User: The target is an archaeal HTH DNA binding domain protein.

Target sequence: MQEKPLKVKAATIKLYHHGCPNSLSSEKHPGITLEQVSPVIAFAHKPKSVAYKLLWNVQADSPSELNEYLTYLKHHAKTRQMRVIDKGKNSALIFHSANSPSSSYERILQSGVVYTGPCITRAGYEIHPIVAIDPHGINKALNELSEIGDIKVANIGSFKGLRAELGITTKQAEALDIALKSDYYTWPRSSKLDDLAKTAGISRRSLQERLRRAESKLIPYAAREFLKKHF

Starting minibinder: MSRAEIQYEFLQARGVAHVAAQRLLNDGATPSRRRAFRRALRAFEEIAAALERSSDSPNDPFLRILRYHRRFFDAVQRILRRQ

Modelled complex:
């Protein structure tokens, strides 16, 4: 191994953002989930106020809840502009501009961290998935956010890679590589364990055990990821 | 390029594209700003391909950063086409 990949620290920060119209509106409408598609663009800064604009993906438990929320948000006293860009049965992509006491997104970005997914706002709370390359970035983000709301922190840790997360050994990974290059996992099967074992320089039984152990870790992981996306 | 070098270059290209996209949305979509964004997006997608090849996990934080920002840049392009 010539050079290790960057080691990053990840965190999920749950924030009750004081005075934010999006957070407060989601508290009033618990069937609504706001997914922040774009960065927040903050402008017109004043001592106790900032204007912002962004793209929301609004997801609702039902079409009636969606329509109620969009009407509410459009007429909210803090809304500067709202425009529906796309609308489905239970969801809408909207452009929204509003005034808020502060921008949590701006504070987080000023801390030198990067988002790994959209900020999700639901039931009055913002969930910020972030990573820091600088080891102090998470703490900087927490300090900035504590000035504008109440925070909880979850899942602070280093990413180690899927191989380490699943406990796949070097020998198991090598066996998988041989099997993949030999089209062992095709239907119909085009190679035999004896041939793979010869290539690997080990007994058939040893190769089979390495593959089975790797499969026992990979298949459940992949199945759960697949089922999450489809259900 | 090493995996670490790819990751650093990716973060740089992402940042440039992010700033260019923000200027389009905040300051108006002049021809100059549109050109800057297109250049930045091309560079971002080139290094994104290398990042995708170098990653060993779908949960890789760098792939998550990539997917999120690609979604953002796609949304910016959709908005610009409607103007």
């Amino acid at each position: 191994m010539q050079e290790k990949p960057l080691k990053v620290k990840a965190a999920t920060i749950k924030l009750y953002h004081h005075g934010c119209p999006n957070s407060l509106s989601s508290e009033k409408h618990p069937g609504i989930t706001l997914e922040q598609v774009s960065p927040v663009i903050a402008f017109a800064h004043k001592p106790k106020s900032v204007a912002y604009k962004l793209l929301w993906n609004v997801q609702a438990d039902s079409p009636s809840e969606l329509n109620e929320y969009l009407t509410y948000l459009k007429h909210h006293a803090k809304t500067r502009q709202m425009r529906v860009i796309d609308k489905g049965k239970n969801s809408a992509l909207i452009f929204h501009s509003a005034n808020s006491p502060s921008s949590s997104y701006e504070r987080i970005l000023q801390s030198g961290v990067v988002y790994t997914g959209p900020c999700i706002t639901r039931a009055g709370y913002e969930i910020h998935p972030i990573v820091a390359i600088d080891p102090h970035g998470i703490n900087k983000a927490l300090n900035e956010l504590s000035e504008i709301g109440d925070i909880k922190v979850a899942n602070i840790g280093s990413f180690k890679g899927l191989r380490a997360e699943l406990g796949i050994t070097t020998k198991q990974a090598e066996a998988l590589d041989i099997a993949l290059k030999s089209d062992y996992y095709t239907w119909p099967r085009s190679s035999k364990l004896d041939d793979l074992a010869k290539t690997a320089g080990i007994s058939r039984r040893s190769l089979q055990e390495r593959l089975r152990r790797a499969e026992s870790k990979l298949i459940p992981y992949a199945a759960r990821e697949f089922l999450k996306k489809h259900f | 390029m090493s995996r670490a070098e790819i990751q650093y270059e990716f973060l740089q290209a992402r940042g440039v594209a992010h700033v260019a996209a923000q200027r389009l949305l905040n300051d108006g979509a002049t021809p100059s700003r549109r050109r800057a964004f297109r250049r930045a997006l091309r560079a971002f997608e080139e290094i994104a391909a290398a990042l995708e090849r170098s990653s060993d996990s779908p949960n890789d934080p760098f792939l998550r950063i990539l997917r999120y920002h690609r979604r953002f840049f796609d949304a910016v392009q959709r908005i610009l086409r409607r103007q």

Expert: All structures and outcomes here come from computation, and none has been tested experimentally.

User: What does Q7E+Y8I+L11E in helix 1 do?

Expert: It is predicted to weaken binding greatly. In the starting design, our template, Q7 hydrogen-bonds to the backbone of target L6, Y8 rests against that leucine, and L11 meets target I133. The candidate has no reliable placement, perhaps because it brings acids to a nonpolar patch.

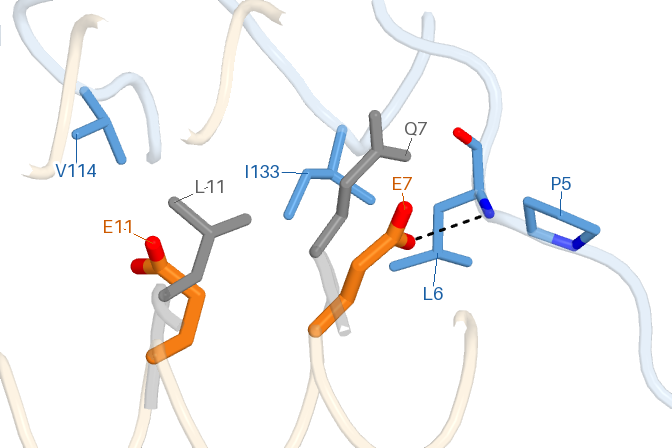
Q7E and L11E near target P5, L6 and I133, with old side chains gray, new ones orange and target residues blue. Here and below, any dashes link polar atoms that lie close in one sampled model; the description keeps to bonds found in a majority of the models.

User: How about R3L+Y68R+F72L?

Expert: Predicted binding is far weaker. R3 in helix 1 normally touches target P5. In helix 3, Y68 lies across target Y115, G117 and P118 and hydrogen-bonds to the Q36 backbone, while F72 covers target S38 and P39. No dependable pose remains to separate the swaps' effects.

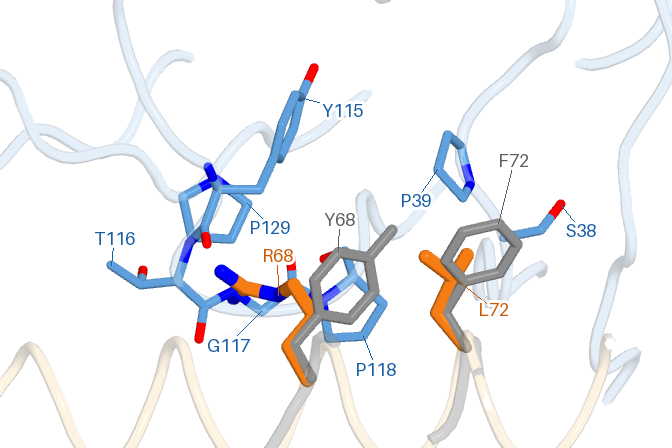
Y68R and F72L, overlaid on the template's pose, near target S38, P39, Y115 and P118.

User: And Q22H+N59F+I65M?

Expert: These swaps are predicted to weaken binding. Q22 and N59 only graze the target, but I65 in helix 3 nestles against target V114, T116 and V131. Flexible methionine may fit there less well than branched isoleucine, though it isn't tried alone and its placement is uncertain.

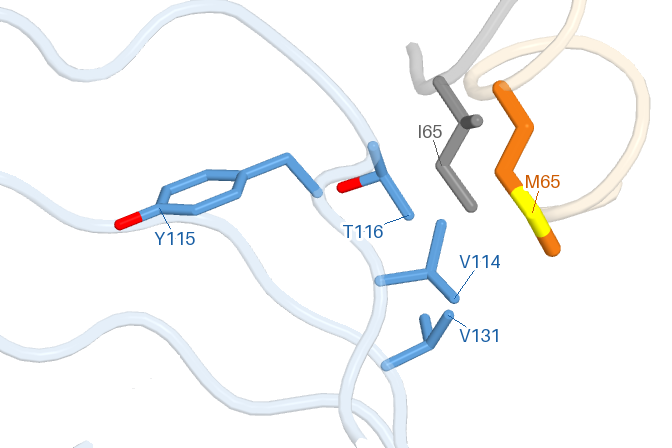
I65M beside target V114, T116 and V131.

User: What happens with R64L alone?

Expert: Binding is predicted to weaken. R64 in helix 3 leans on target T116, and with leucine the complex is no longer modelled convincingly. Arginine's reach or polar tip may matter.

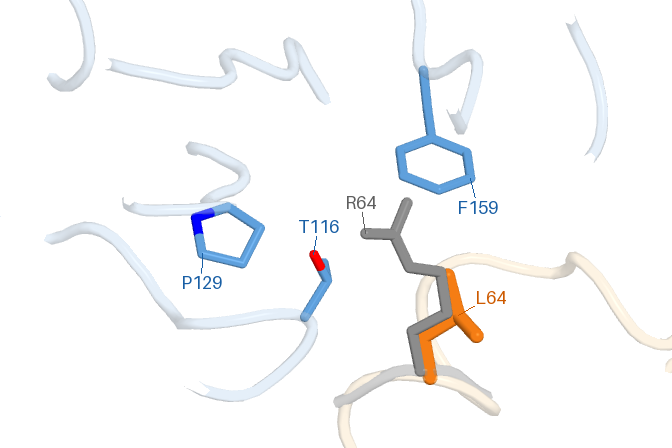
R64L near target T116, P129 and F159.

User: What about S2T+R64M+Y68F?

Expert: The prediction is weaker binding, with an uncertain pose. S2, in the opening loop, only brushes target E3. Binder position 64 again turns nonpolar beside target T116, and Y68F removes a hydroxyl that can hydrogen-bond to the target, so either could contribute.

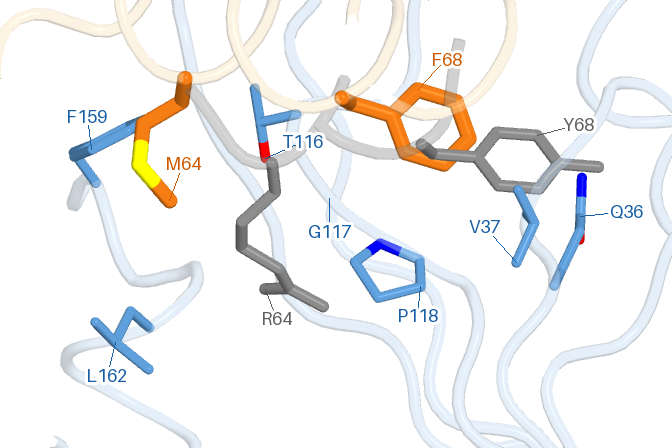
Y68F and R64M near target Q36, T116, P118 and F159.

User: How does L11M+L25M+R64E fare?

Expert: Predicted binding is essentially unchanged, so the template stays. M11 trades target I133 for V114. L25 in helix 1 has no consistent partner, whereas M25 reaches target S38, I41 and K53. E64 keeps target T116 and adds F159, hinting that this position needs polarity more than positive charge, although the other swaps could mask a cost.

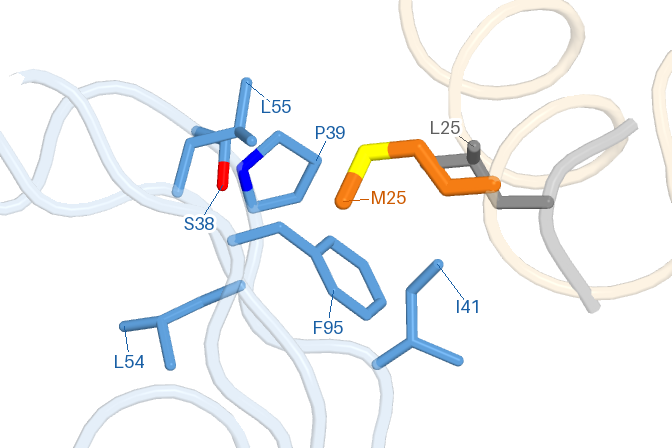
L25M near target S38, I41 and L55.

User: What does Y68A do?

Expert: This single swap is predicted to weaken binding severely. Alanine can neither span target Y115, G117 and P118 nor reach the Q36 backbone, and the binder finds no settled position. That suggests Y68 is an anchor.

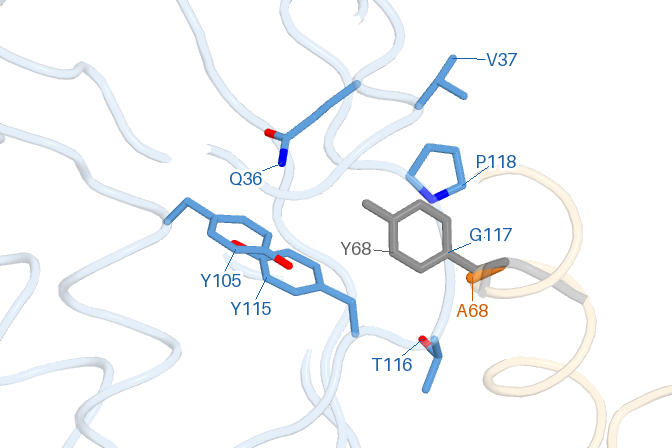
Y68A among target Q36, Y105, Y115 and P118.

User: And Y8F+L25F+R82E?

Expert: It is predicted to weaken binding. R82, at the end of helix 3, forms a salt bridge with target D86 and a hydrogen bond to the I85 backbone. Glutamate could make neither and might repel D86. Without a trustworthy pose, though, the phenylalanines in helix 1 remain suspects too.

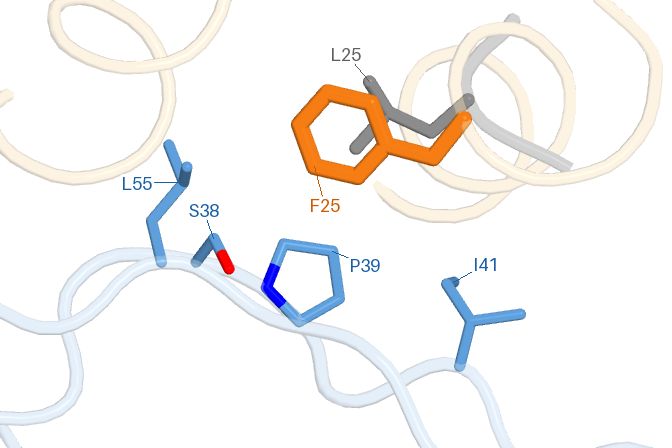
L25F near target S38, P39, I41 and L55.

User: What about Y8F+N26L+D56N?

Expert: Binding is expected to weaken. Y8 contacts target L6, N26 in helix 1 sits against target I41 and K53, and loop residue D56 skims target G161 and L162. The new placement is too uncertain to reveal a cause.

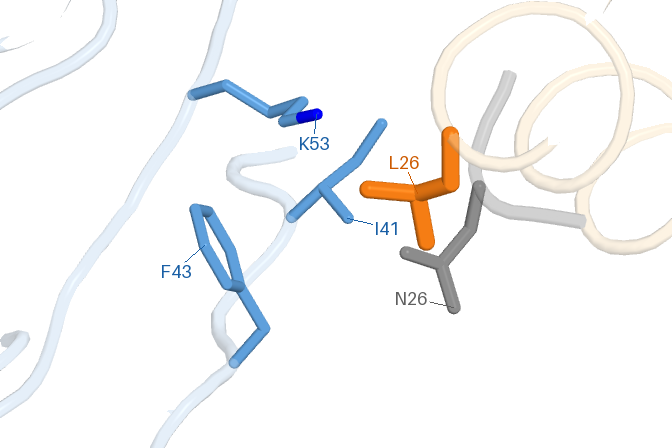
N26L beside target I41, F43 and K53.

User: How does S2T+L25Y+D60V do?

Expert: It is predicted to strengthen binding and becomes the template. Y25 gains contact with target K53, T2 stays peripheral, and N26 loses target I41. In helix 3, D60 lies against target F159, whereas V60 just brushes G161. Removing an acid from beside an aromatic ring may help, but no swap is isolated.

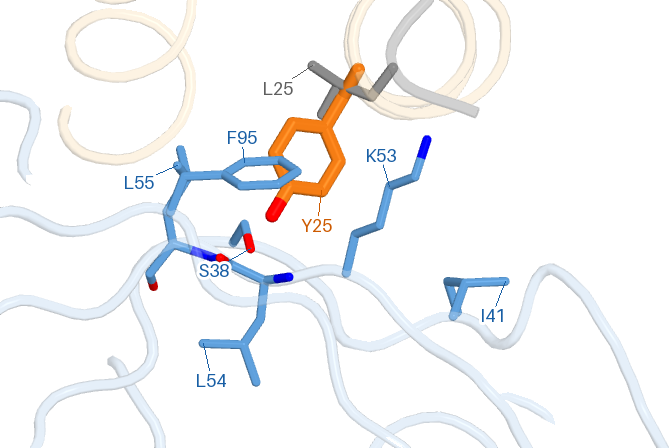
L25Y near target I41, K53, L55 and F95.

User: What does E5M+Q7V+P58Y do?

Expert: Predicted binding weakens sharply, leaving no credible pose. E5 has no regular partner, but valine lacks the amide Q7 offers to the backbone of target L6. Tyrosine also replaces compact P58, at the start of helix 3, and might crowd its partner, target P5.

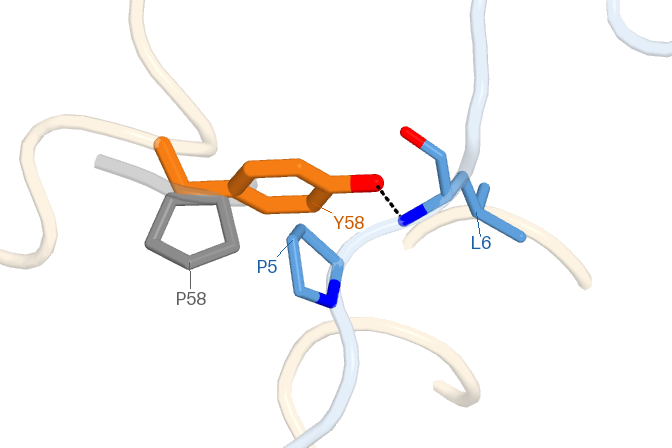
P58Y next to target P5 and L6.

User: And Y25L+A43P+F72S?

Expert: This candidate is predicted to strengthen binding greatly and is the new template. The binder shifts, and the restored L25 meets target V40 where Y25 met K53. S72 hydrogen-bonds to target S38, where F72 only made packing contacts, while position 43 in helix 2 stays off the interface. A small polar residue at 72 may let the helix settle better, but the swaps share the credit.

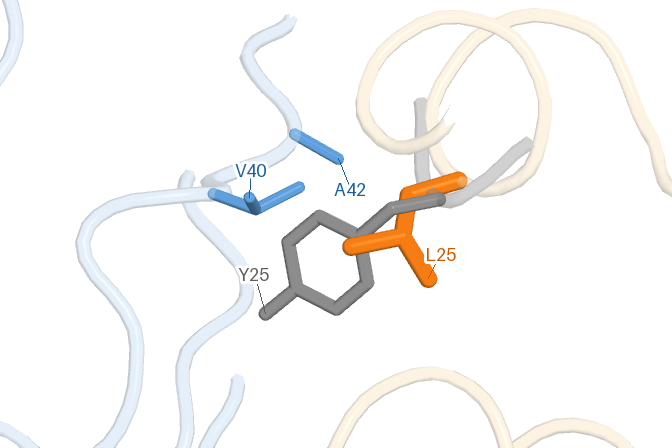
Y25L near target V40 and A42, with the earlier binder overlaid on the new pose.

User: What about I79Y alone?

Expert: It is predicted to strengthen binding, so it joins the template. Late in helix 3, I79 touches target L55 and F95, and Y79 keeps both while adding I85. The broad ring probably covers this hydrophobic patch more fully.

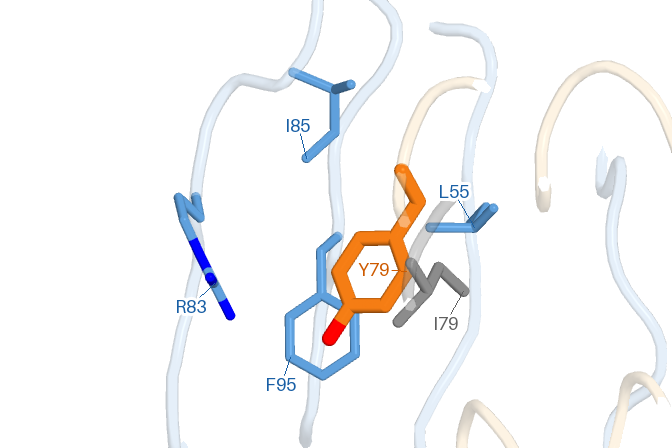
I79Y against target L55, R83, I85 and F95.

User: How does H18D fare?

Expert: Much weaker binding is predicted. H18 in helix 1 rests on target P39, which aspartate hardly reaches, and binder R3, Q7 and P58 lose target P5. A short acid seems a poor substitute for a ring against proline.

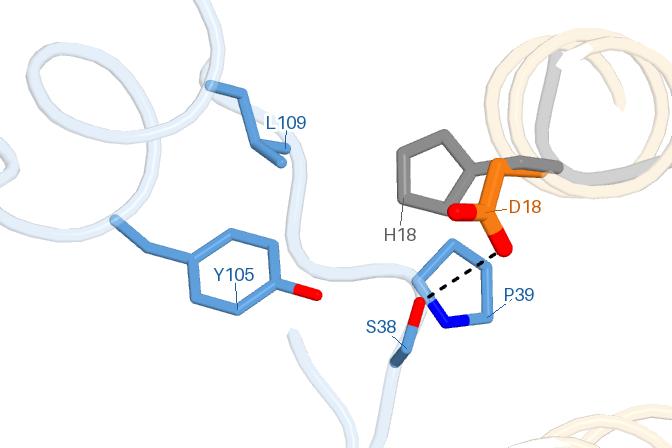
H18D near target S38, P39, Y105 and L109.

User: And H18V+P61D+Y79R?

Expert: Together they are predicted to weaken binding substantially. V18 still touches target P39. In helix 3, D61 loses P61's contact with target V8, though it hydrogen-bonds to the G161 backbone. R79 retains tyrosine's partners but puts a positive charge near target R83, so repulsion may contribute.

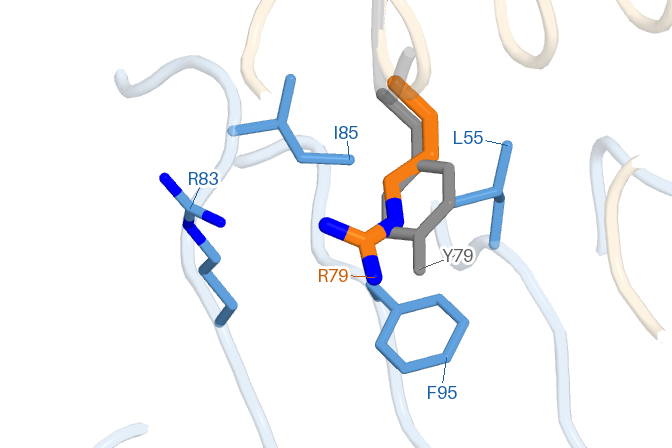
Y79R beside target L55, R83, I85 and F95.

User: What does L25N do?

Expert: It is predicted to weaken binding drastically. L25 now sits against target L55, and with asparagine no clear pose emerges. A small polar amide probably suits this greasy spot poorly.

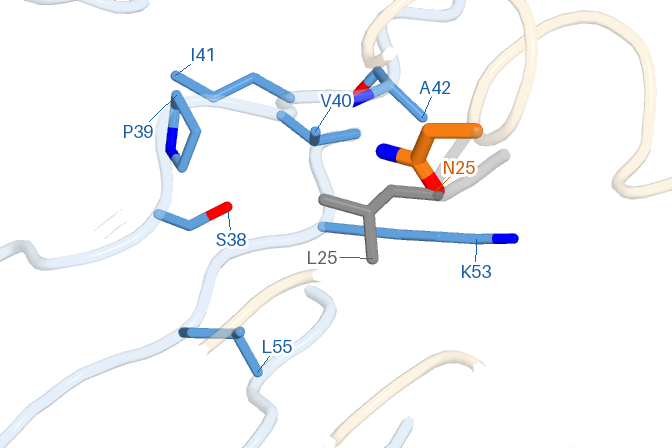
L25N near target P39, V40, I41 and L55.

User: What about T2S+S72F+Y79I?

Expert: Restoring these starting residues is predicted to weaken binding greatly. S2 touches target E3. F72 spreads over target V37, S38 and P39 but lacks S72's hydrogen bond, which in this template goes to the V37 backbone. I79 misses target F95, and binder A75 and R78 lose target L93, suggesting that helix 3 sits less snugly.

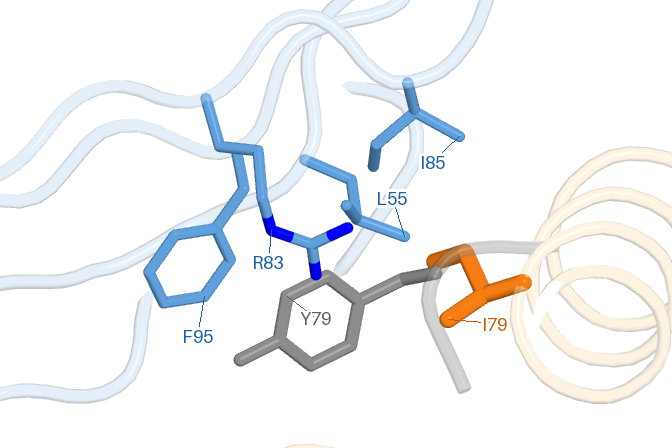
Y79I near target L55, I85 and F95.

User: How does F62L+Y68F+R71E do?

Expert: Predicted binding is far weaker, with losses along helix 3. F62 contacts target L6, V8 and I133, whereas leucine merely grazes L6. F68 keeps the ring's packing but drops the hydrogen bonds to target Q36 and Y105. E71 forfeits R71's salt bridge with target E35. Any of these could matter.

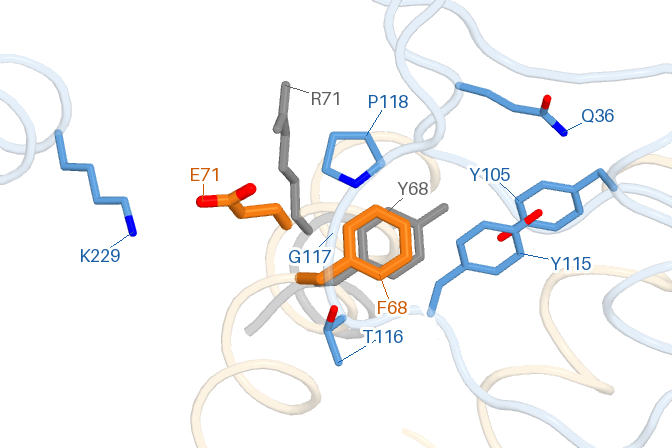
Y68F and R71E near target Q36, Y105, Y115 and P118.

User: Which design is best overall?

Expert: The template carrying S2T+A43P+D60V+F72S+I79Y, with a confidently modelled interface and far stronger predicted binding than the start.

Its sequence: MTRAEIQYEFLQARGVAHVAAQRLLNDGATPSRRRAFRRALRPFEEIAAALERSSDSPNVPFLRILRYHRRSFDAVQRYLRRQ

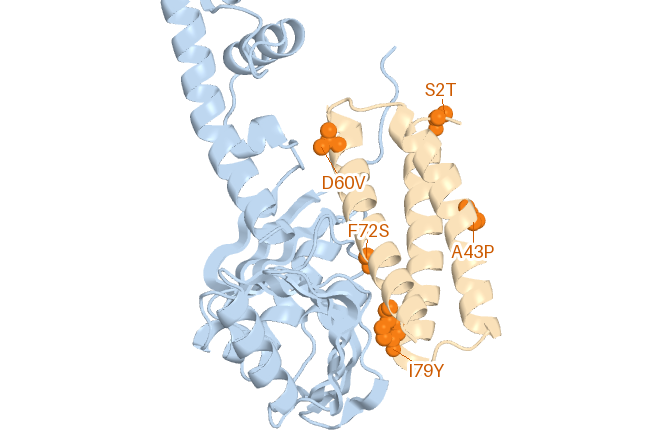
The whole final complex, with the target pale blue, the binder pale orange and side chains that differ from the start as orange spheres.

User: What does this target want from a binder?

Expert: The predictions favor an interface carried by helices 1 and 3. Single swaps support tyrosine at binder position 68 over target Y115 to P118, tyrosine at 79 on target L55, I85 and F95, histidine at 18 against target P39, and a nonpolar leucine at 25. Position 64 seems to prefer a long, polar side chain.

Less directly, grouped swaps favor a small hydrogen-bonding residue at binder position 72, Q7 for the backbone of target L6, nonpolar packing from P61, F62 and I65, and arginines at 71 and 82 facing target E35 and D86.

They argue against shrinking Y68, placing aspartate at 18, asparagine at 25 or leucine at 64, and, more tentatively, bringing like charges close to target E35, R83 or D86.